Designing a nanobody against a DUF2187 domain-containing protein

The nanobody covers a patch of beta strands and neighbouring loops on its target, a DUF2187 domain-containing protein, where aromatic side chains lie among charged ones. None of these binders has been made or assayed, so every structure and outcome is a prediction.

Target sequence: MKIKVGQKIKVNVVELKEKKEKFGVIEGIYEHHILINFGAYKSSINKAEIIAGEKFFVRKNREWIKVDKENL

Starting nanobody: EVQLVESGGGLVQPGRSLTLSCAASGFTVSEEKMGWYRQAPGKQRELVAAIFGEIINYADSVKGRFTISRDNAKNSIYLQMNSLRPEDTALYYCAADLDGDDFDYWGQGTQVTVSS

This is the structural model for those sequences.
């Protein structure tokens, strides 16, 4: 169950003290980071940050699946 | 049960405007990739516009004339069609990509006819 380029990703963030969901598409998967397109901007996020948090989810089979070490 | 219901089609003169609506049930539109497709007689179905989060895409033939939007409170998407041309005549479909691979849920379609 490896993540792949083109996969939809959801990221839970806090902006201005409010919890928000941001939706994007994985555009690149590299040894230590991934590139996500959020529309208005793209972000390069370290895999260590993804593994450490509970805020990254990929879309599969109508479910949002938490991204962990096993699928990076 | 997933349902997509389009409305707002009709017969209009060239240069006029129409707004299409798509009411969704069985899922939350703000969490999914949604789109508008059209199919003219004898042609392949083509993507008109898509929206996912803040990502919006348009076919080249409609850029600057059509606008896709989303109303999360009404669980709906819209297509504002301005400066309509005879070549925009088609059956317009609302579509959703719920499984993550491709658009796999479709409405019945609403007819748009642009003629003098």
């Amino acid at each position: 169950m490896k993540i792949k380029v083109g996969q939809k990703i959801k990221v839970n963030v806090v902006e201005l003290k409010e919890k928000k969901e941001k939706f994007g598409v994985i555009e690149g998967i590299y040894e230590h980071h991934i590139l996500i397109n959020f529309g208005a901007y793209k972000s390069s996020i370290n895999k260590a940050e993804i593994i450490a948090g509970e805020k990254f989810f990929v879309r599969k089979n109508r479910e949002w699946i938490k991204v962990d070490k096993e699928n990076l | 049960e997933v349902q997509l219901v389009e409305s707002g089609g009709g017969l209009v003169q060239p240069g006029r405007s129409l707004t299409l609506s798509c009411a969704a049930s069985g899922f939350t539109v703000s969490e999914e990739k949604m789109g508008w497709y059209r199919q003219a007689p004898g042609k392949q179905r083509e993507l008109v516009a898509a929206i996912f989060g803040e990502i919006i895409n348009y076919a080249d033939s409609v850029k600057g004339r059509f606008t896709i939007s989303r109303d999360n409170a009404k669980n709906s998407i819209y297509l504002q069609m301005n400066s309509l041309r005879p070549e925009d005549t088609a059956l317009y479909y609302c579509a959703a990509d719920l499984d993550g691979d491709d658009f796999d849920y479709w409405g019945q379609g609403t007819q748009v006819t642009v003629s003098s």

Numbering runs sequentially along each chain, with no antibody scheme. All three binding loops reach the target. In CDR1, Glu31 rests on target Phe23, and Glu32 forms salt bridges with target Lys8 and Arg59. In CDR2, Phe52 and Ile55 cover the area around target Gly24. In CDR3, Asp97 pairs with target Lys8, while Leu98 and Asp99 lie against target Arg62. Each trial modifies the best design so far, called the template.

Trial 1 puts leucine in place of Glu31, which touches target Phe23 near the like-charged target Glu21. Swapping in leucine is predicted to leave the nanobody a weaker binder. No reliable pose emerges, so contacts cannot explain why removing an apparent repulsion fails to help.

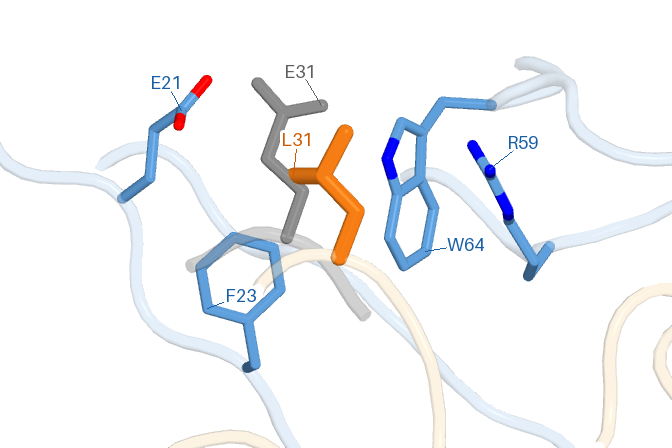
Leucine (orange) in place of Glu31 (gray), with target Glu21, Phe23, Arg59 and Trp64 (blue). Throughout, dashed lines are the polar contacts of just the one model drawn; the description keeps to bonds found in a majority of the models.

Trial 2 puts glutamate in place of Asp99, which leans on target Arg62 and shares a backbone hydrogen bond with target Asn61. In summary, the prediction is a neutral change, and the template stays. Both contacts persist, probably because the charge is conserved and a backbone bond can tolerate a longer side chain.

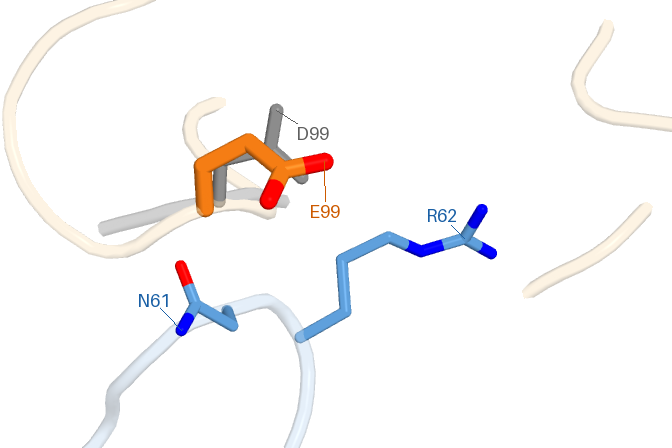
Glutamate in place of Asp99, with target Asn61 and Arg62.

Trial 3 puts methionine in place of Gly26, lysine in place of Phe52, threonine in place of Asp99 and aspartate in place of Tyr105. Phe52 covers target Lys8, Phe23, Gly24 and Val25; the others border target Arg62. After these replacements, the binder is expected to lose affinity. Its placement becomes uncertain. Losing the broad contact of the Phe52 ring is a plausible cause, though not an isolated one.

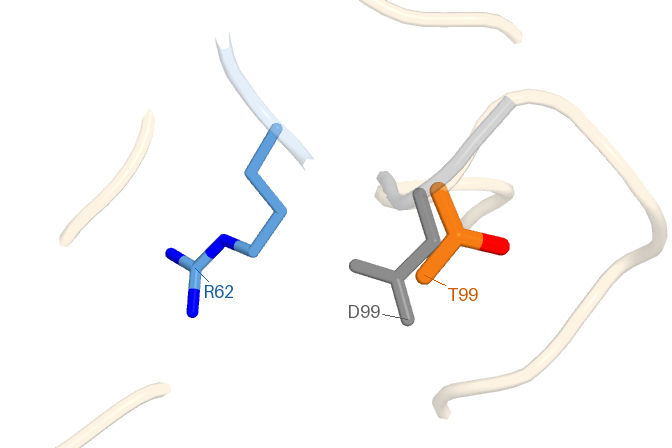
Threonine in place of Asp99, overlaid on the template's pose beside target Arg62.

Trial 4 puts arginine in place of Ser30, a CDR1 residue that grazes target Phe23. The binder bearing arginine is predicted to stick better, and it becomes the template. Arg30 forms a salt bridge with target Glu21, while Glu32 loses its bridge to target Lys8. The long, positive side chain seems to profit from an acid that serine cannot reach.

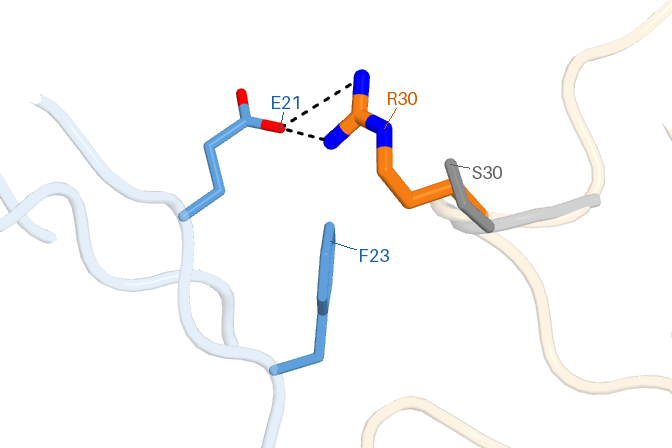
Arginine in place of Ser30, with target Glu21 and Phe23.

Trial 5 puts glutamine in place of Lys33, aspartate in place of Asn57 and glutamate in place of Gly100. Lys33 and Gly100 skim target Lys8, Gly100 also brushes target Arg59, and Asn57 makes no lasting contact. The set likely makes the binder tighter, by prediction, and all three carry forward.

Gln33 now packs against target Lys8, Glu100 against target Arg59 and Ile55 against target Asn37. Asp57 stays clear, and Leu98 and Asp99 lose backbone hydrogen bonds. Less positive charge facing this basic surface may help, but no single replacement can be credited.

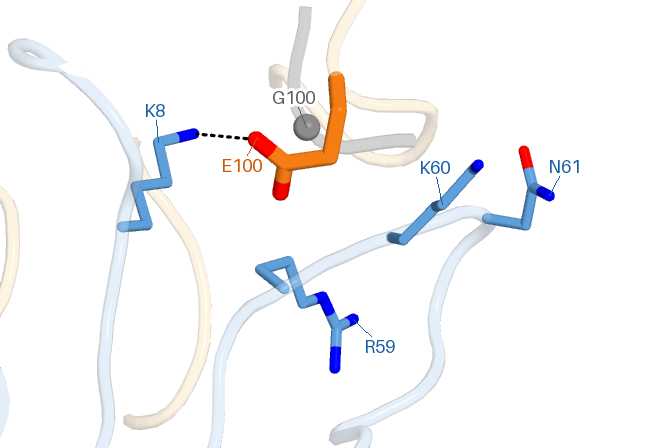
Glutamate in place of Gly100, with target Lys8, Arg59, Lys60 and Asn61.

Trial 6 puts methionine in place of Glu31, phenylalanine in place of Gln33 and tryptophan in place of Glu100. The old residues touch target Phe23, Lys8 and Arg59, respectively. Swapping in these three is predicted to leave a much weaker binder. No dependable pose remains; perhaps bulky nonpolar groups fit poorly among the target's charges.

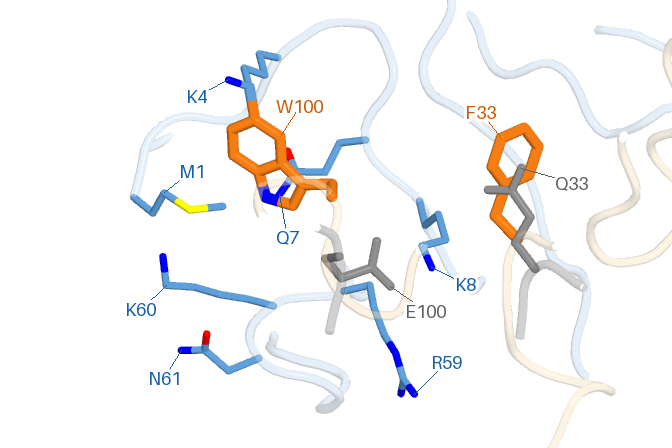
Tryptophan in place of Glu100 and phenylalanine in place of Gln33, with target residues including Lys8 and Arg59.

Trial 7 puts aspartate in place of Gln33, glycine in place of Glu54 and tyrosine in place of Leu98. Gln33 meets target Lys8, Glu54 skims the target loop from Phe38 to Ala40, and Leu98 lies on target Arg62. The computed verdict is a large setback. With all three loops altered and no settled pose, the cause stays open.

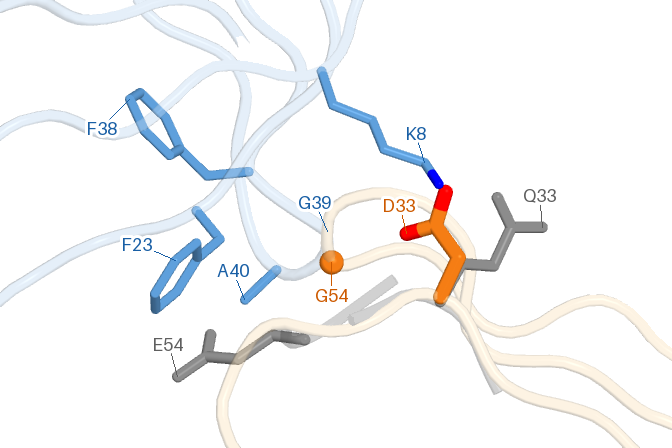
Aspartate in place of Gln33 and glycine in place of Glu54, overlaid on the template's pose near target Lys8, Phe23 and Phe38 to Ala40.

Trial 8 puts tyrosine in place of Glu31, still on target Phe23 and near target Glu21. After this replacement, predicted affinity is about level with the template, which is kept. Tyr31 contacts target Phe23 and Trp64, and the like-charge pairing is gone, so the contacts alone do not explain the lack of gain.

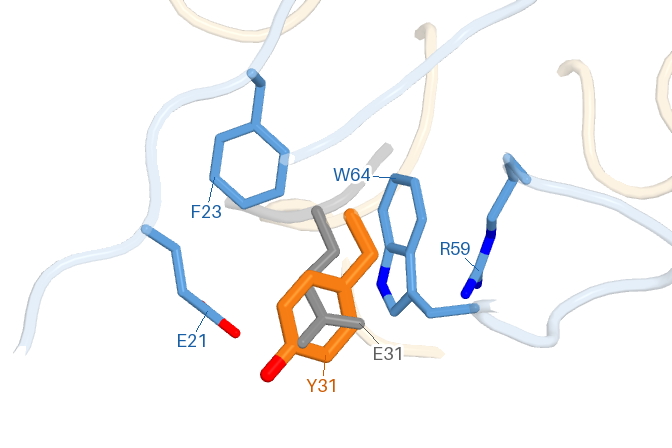
Tyrosine in place of Glu31, with target Glu21, Phe23, Arg59 and Trp64.

Trial 9 combines tyrosine in place of Glu31 with isoleucine in place of Asp99, glycine in place of Glu100 and asparagine in place of Asp101. Glu31 touches target Phe23, Asp99 grazes target Arg62, Glu100 rests on target Arg59, and Asp101 has no regular partner. The binder bearing all four is predicted to stick better, and it becomes the template.

Tyr31 now packs against target Arg59 as well as Phe23 and Trp64. The backbones of Ile99 and Leu98 hydrogen-bond to those of target Asn61 and Arg62, respectively. Removing the Glu100 side chain may free target Arg59 to meet the tyrosine ring, although this trial cannot divide the credit.

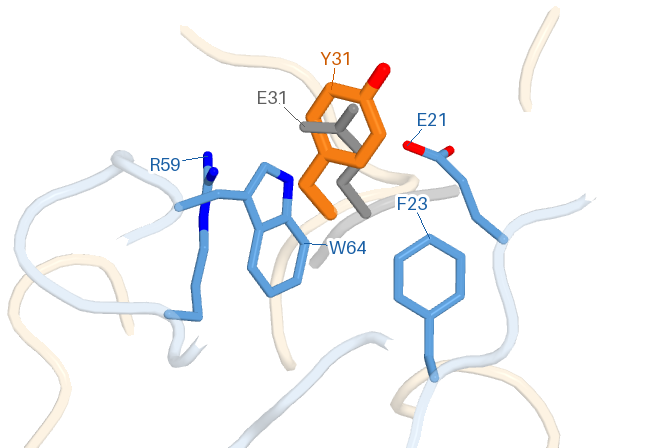
Tyrosine in place of Glu31, with target Glu21, Phe23, Arg59 and Trp64.

Trial 10 puts glutamate in place of Tyr31, valine in place of Leu98 and proline in place of Ile99, the residues making those new contacts. This likely makes the modelled binder far looser. Glu31 keeps only the packing on target Phe23, and positions 98 and 99 disengage, though Tyr105 picks up target Arg62. Proline lacks an amide hydrogen and restricts the backbone, which may add to the cost of losing the ring.

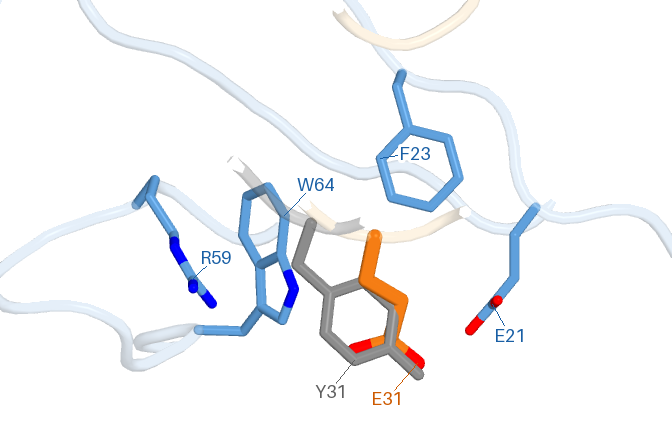
Glutamate in place of Tyr31, with target Glu21, Phe23, Arg59 and Trp64.

Trial 11 makes one replacement, glutamate in place of Tyr31, whose ring lies against target Phe23, Arg59 and Trp64. Swapping in glutamate is predicted to leave a much weaker binder. Glu31 touches both target aromatics and hydrogen-bonds to the tryptophan, but it loses target Arg59 and sits near the negative target Glu21. Ile55 also slips off target Asn37. Tyrosine therefore matters greatly in this template, and the contrast with trial 8 suggests that its value depends on CDR3.

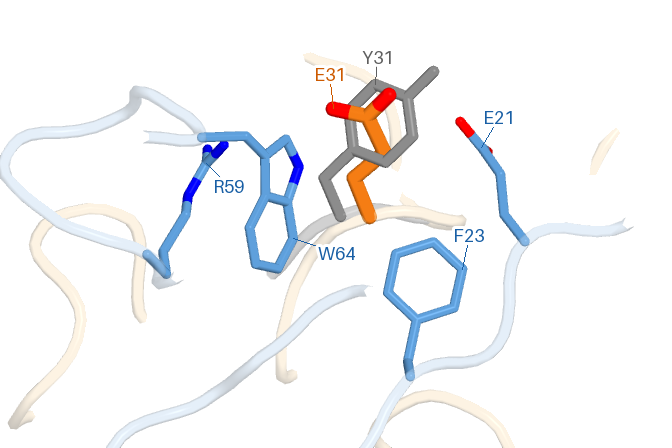
Glutamate in place of Tyr31, beside target Glu21, Phe23, Arg59 and Trp64.

Trial 12 joins glutamate in place of Tyr31 with aspartate in place of Glu32 and valine in place of Leu98. Tyr31 and Glu32 both engage target Arg59, and Leu98 holds target Arg62. In summary, the prediction is a setback. Both acids now form salt bridges with target Arg59, while Val98 touches target Arg62 without the backbone bond. The added bridge may partly offset the missing ring.

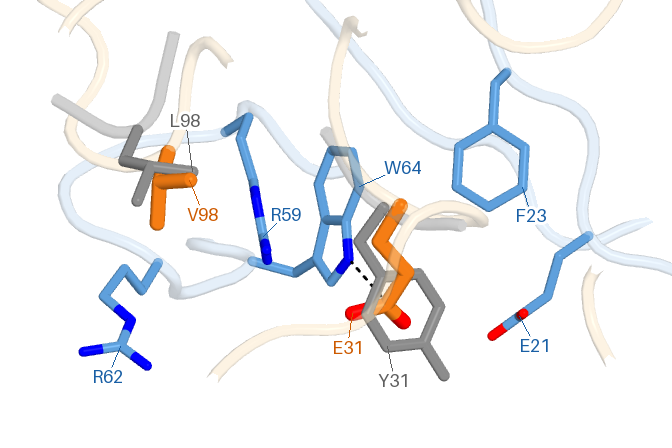
Glutamate in place of Tyr31 and valine in place of Leu98, with target Glu21, Phe23, Arg59, Arg62 and Trp64.

Trial 13 puts glutamate in place of Tyr31, threonine in place of Gln33 and aspartate in place of Ile99. Tyr31 sits in its aromatic patch, Gln33 packs against and hydrogen-bonds to target Lys8, and Ile99 bonds to the backbone of target Asn61. After these replacements, the binder shows a large predicted loss in affinity.

Glu31 again bridges to target Arg59, but Thr33 keeps only the hydrogen bond, and positions 98 and 99 lose their backbone bonds. The bridge apparently cannot cover these combined losses.

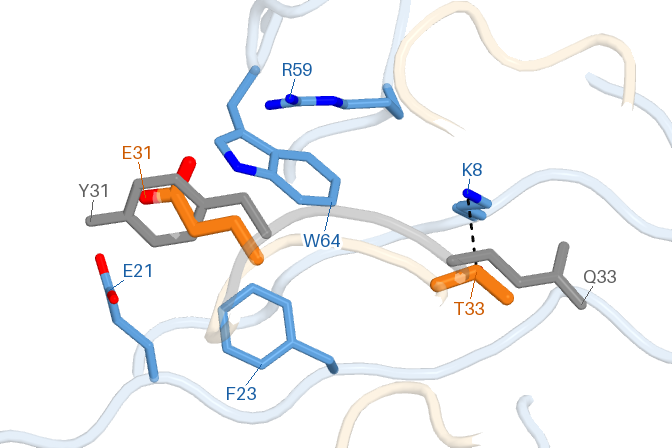
Glutamate in place of Tyr31 and threonine in place of Gln33, with target Lys8, Glu21, Phe23, Arg59 and Trp64.

Trial 14 puts phenylalanine in place of Tyr31, isoleucine in place of Phe52, aspartate in place of Ile55 and threonine in place of Gly100. Tyr31 and Phe52 share target Phe23, Ile55 covers target Gly24, Val25 and Asn37 to Gly39, and Gly100 grazes target Lys8. The binder bearing these is expected to stick far worse than the template. It cannot be placed reliably. Disrupted nonpolar packing in CDR2 is a reasonable guess, since burying an aspartate is costly.

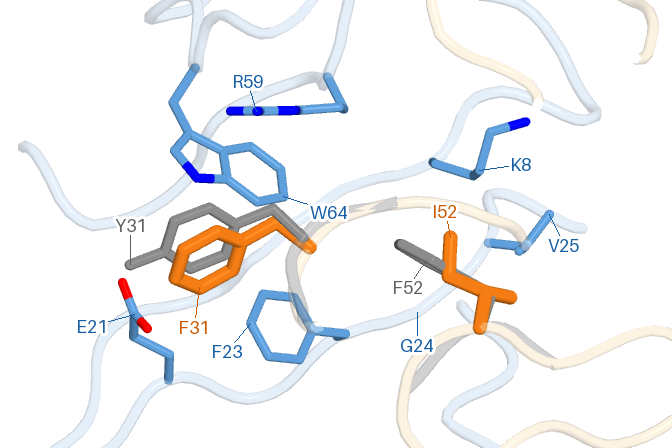
Phenylalanine in place of Tyr31 and isoleucine in place of Phe52, overlaid on the template's pose with target residues including Phe23, Val25 and Trp64.

Trial 15 puts glutamate in place of Gly100, which only brushes target Lys8. Glutamate likely makes the modelled binder looser. It merely skims target Lys4 and Lys60, and Tyr31 loses its packing against target Arg59. That contact is also absent in trial 8, so Glu100, part of a favorable set in trial 5, may hinder the tyrosine once it is present.

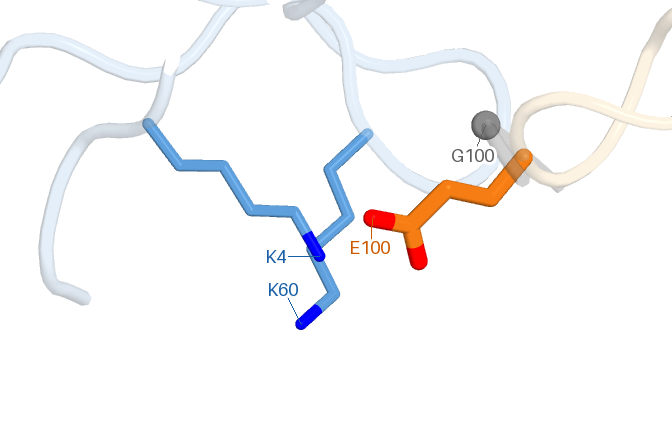
Glutamate in place of Gly100, with target Lys4 and Lys60.

Trial 16 puts glutamate in place of Tyr31, aspartate in place of Glu32 and glycine in place of Glu54. The first two contact target Arg59, and Glu54 skirts target Phe38 to Ala40. Swapping in these three is predicted to leave a weaker binder. Both acids pair with target Arg59, but position 31 loses its packing and Ile55 leaves target Phe38. As in trial 12, the loss is milder than with Glu31 alone, hinting that Asp32 cushions it.

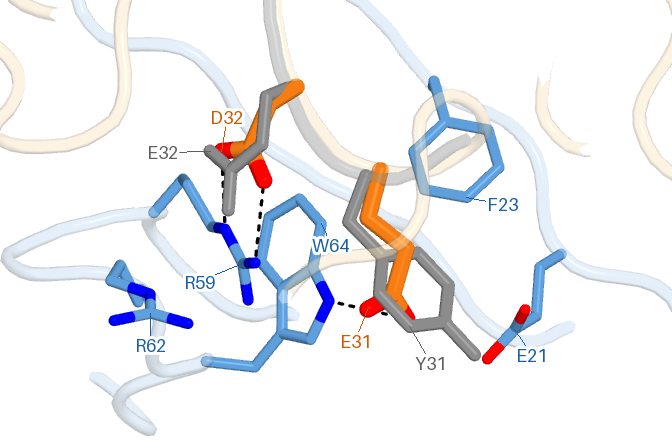
Glutamate in place of Tyr31 and aspartate in place of Glu32, with target Glu21, Phe23, Arg59, Arg62 and Trp64.

The best design is the template from trial 9, which differs from the start by Arg30, Tyr31, Gln33, Asp57, Ile99 and Asn101. It is predicted to bind far better than the starting nanobody, with moderate confidence in its modelled interface.

Final nanobody: EVQLVESGGGLVQPGRSLTLSCAASGFTVRYEQMGWYRQAPGKQRELVAAIFGEIIDYADSVKGRFTISRDNAKNSIYLQMNSLRPEDTALYYCAADLIGNDFDYWGQGTQVTVSS

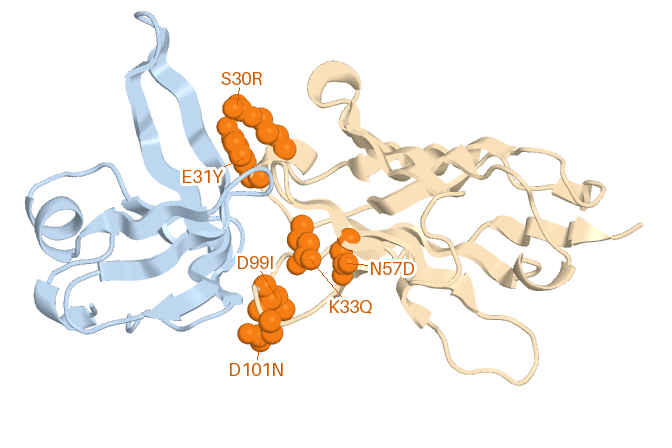
The final complex, with the target pale blue, the binder pale orange and side chains that differ from the start as orange spheres.

For this target, the predictions favor a CDR1 with arginine at 30 to reach target Glu21 and tyrosine at 31 to lie against target Phe23, Arg59 and Trp64. Single replacements support both, and also favor glycine over glutamate at 100 when the tyrosine is present.

The remaining preferences rest on modelled contacts and grouped replacements. Acidic or polar side chains meet the target's bases, with Glu32 at target Arg59, and Gln33 and Asp97 at target Lys8. Nonpolar Phe52 and Ile55 cover the strand around target Gly24 and Val25. Leu98 and Ile99 pair their backbones with the target loop at Asn61 and Arg62.

Within this arrangement, the predictions argue most clearly against glutamate at binder position 31. More tentatively, they argue against charge at 52 or 55, a bulky ring at 33 or 100, and replacements such as proline at 99 that may disturb the backbone pairing of CDR3.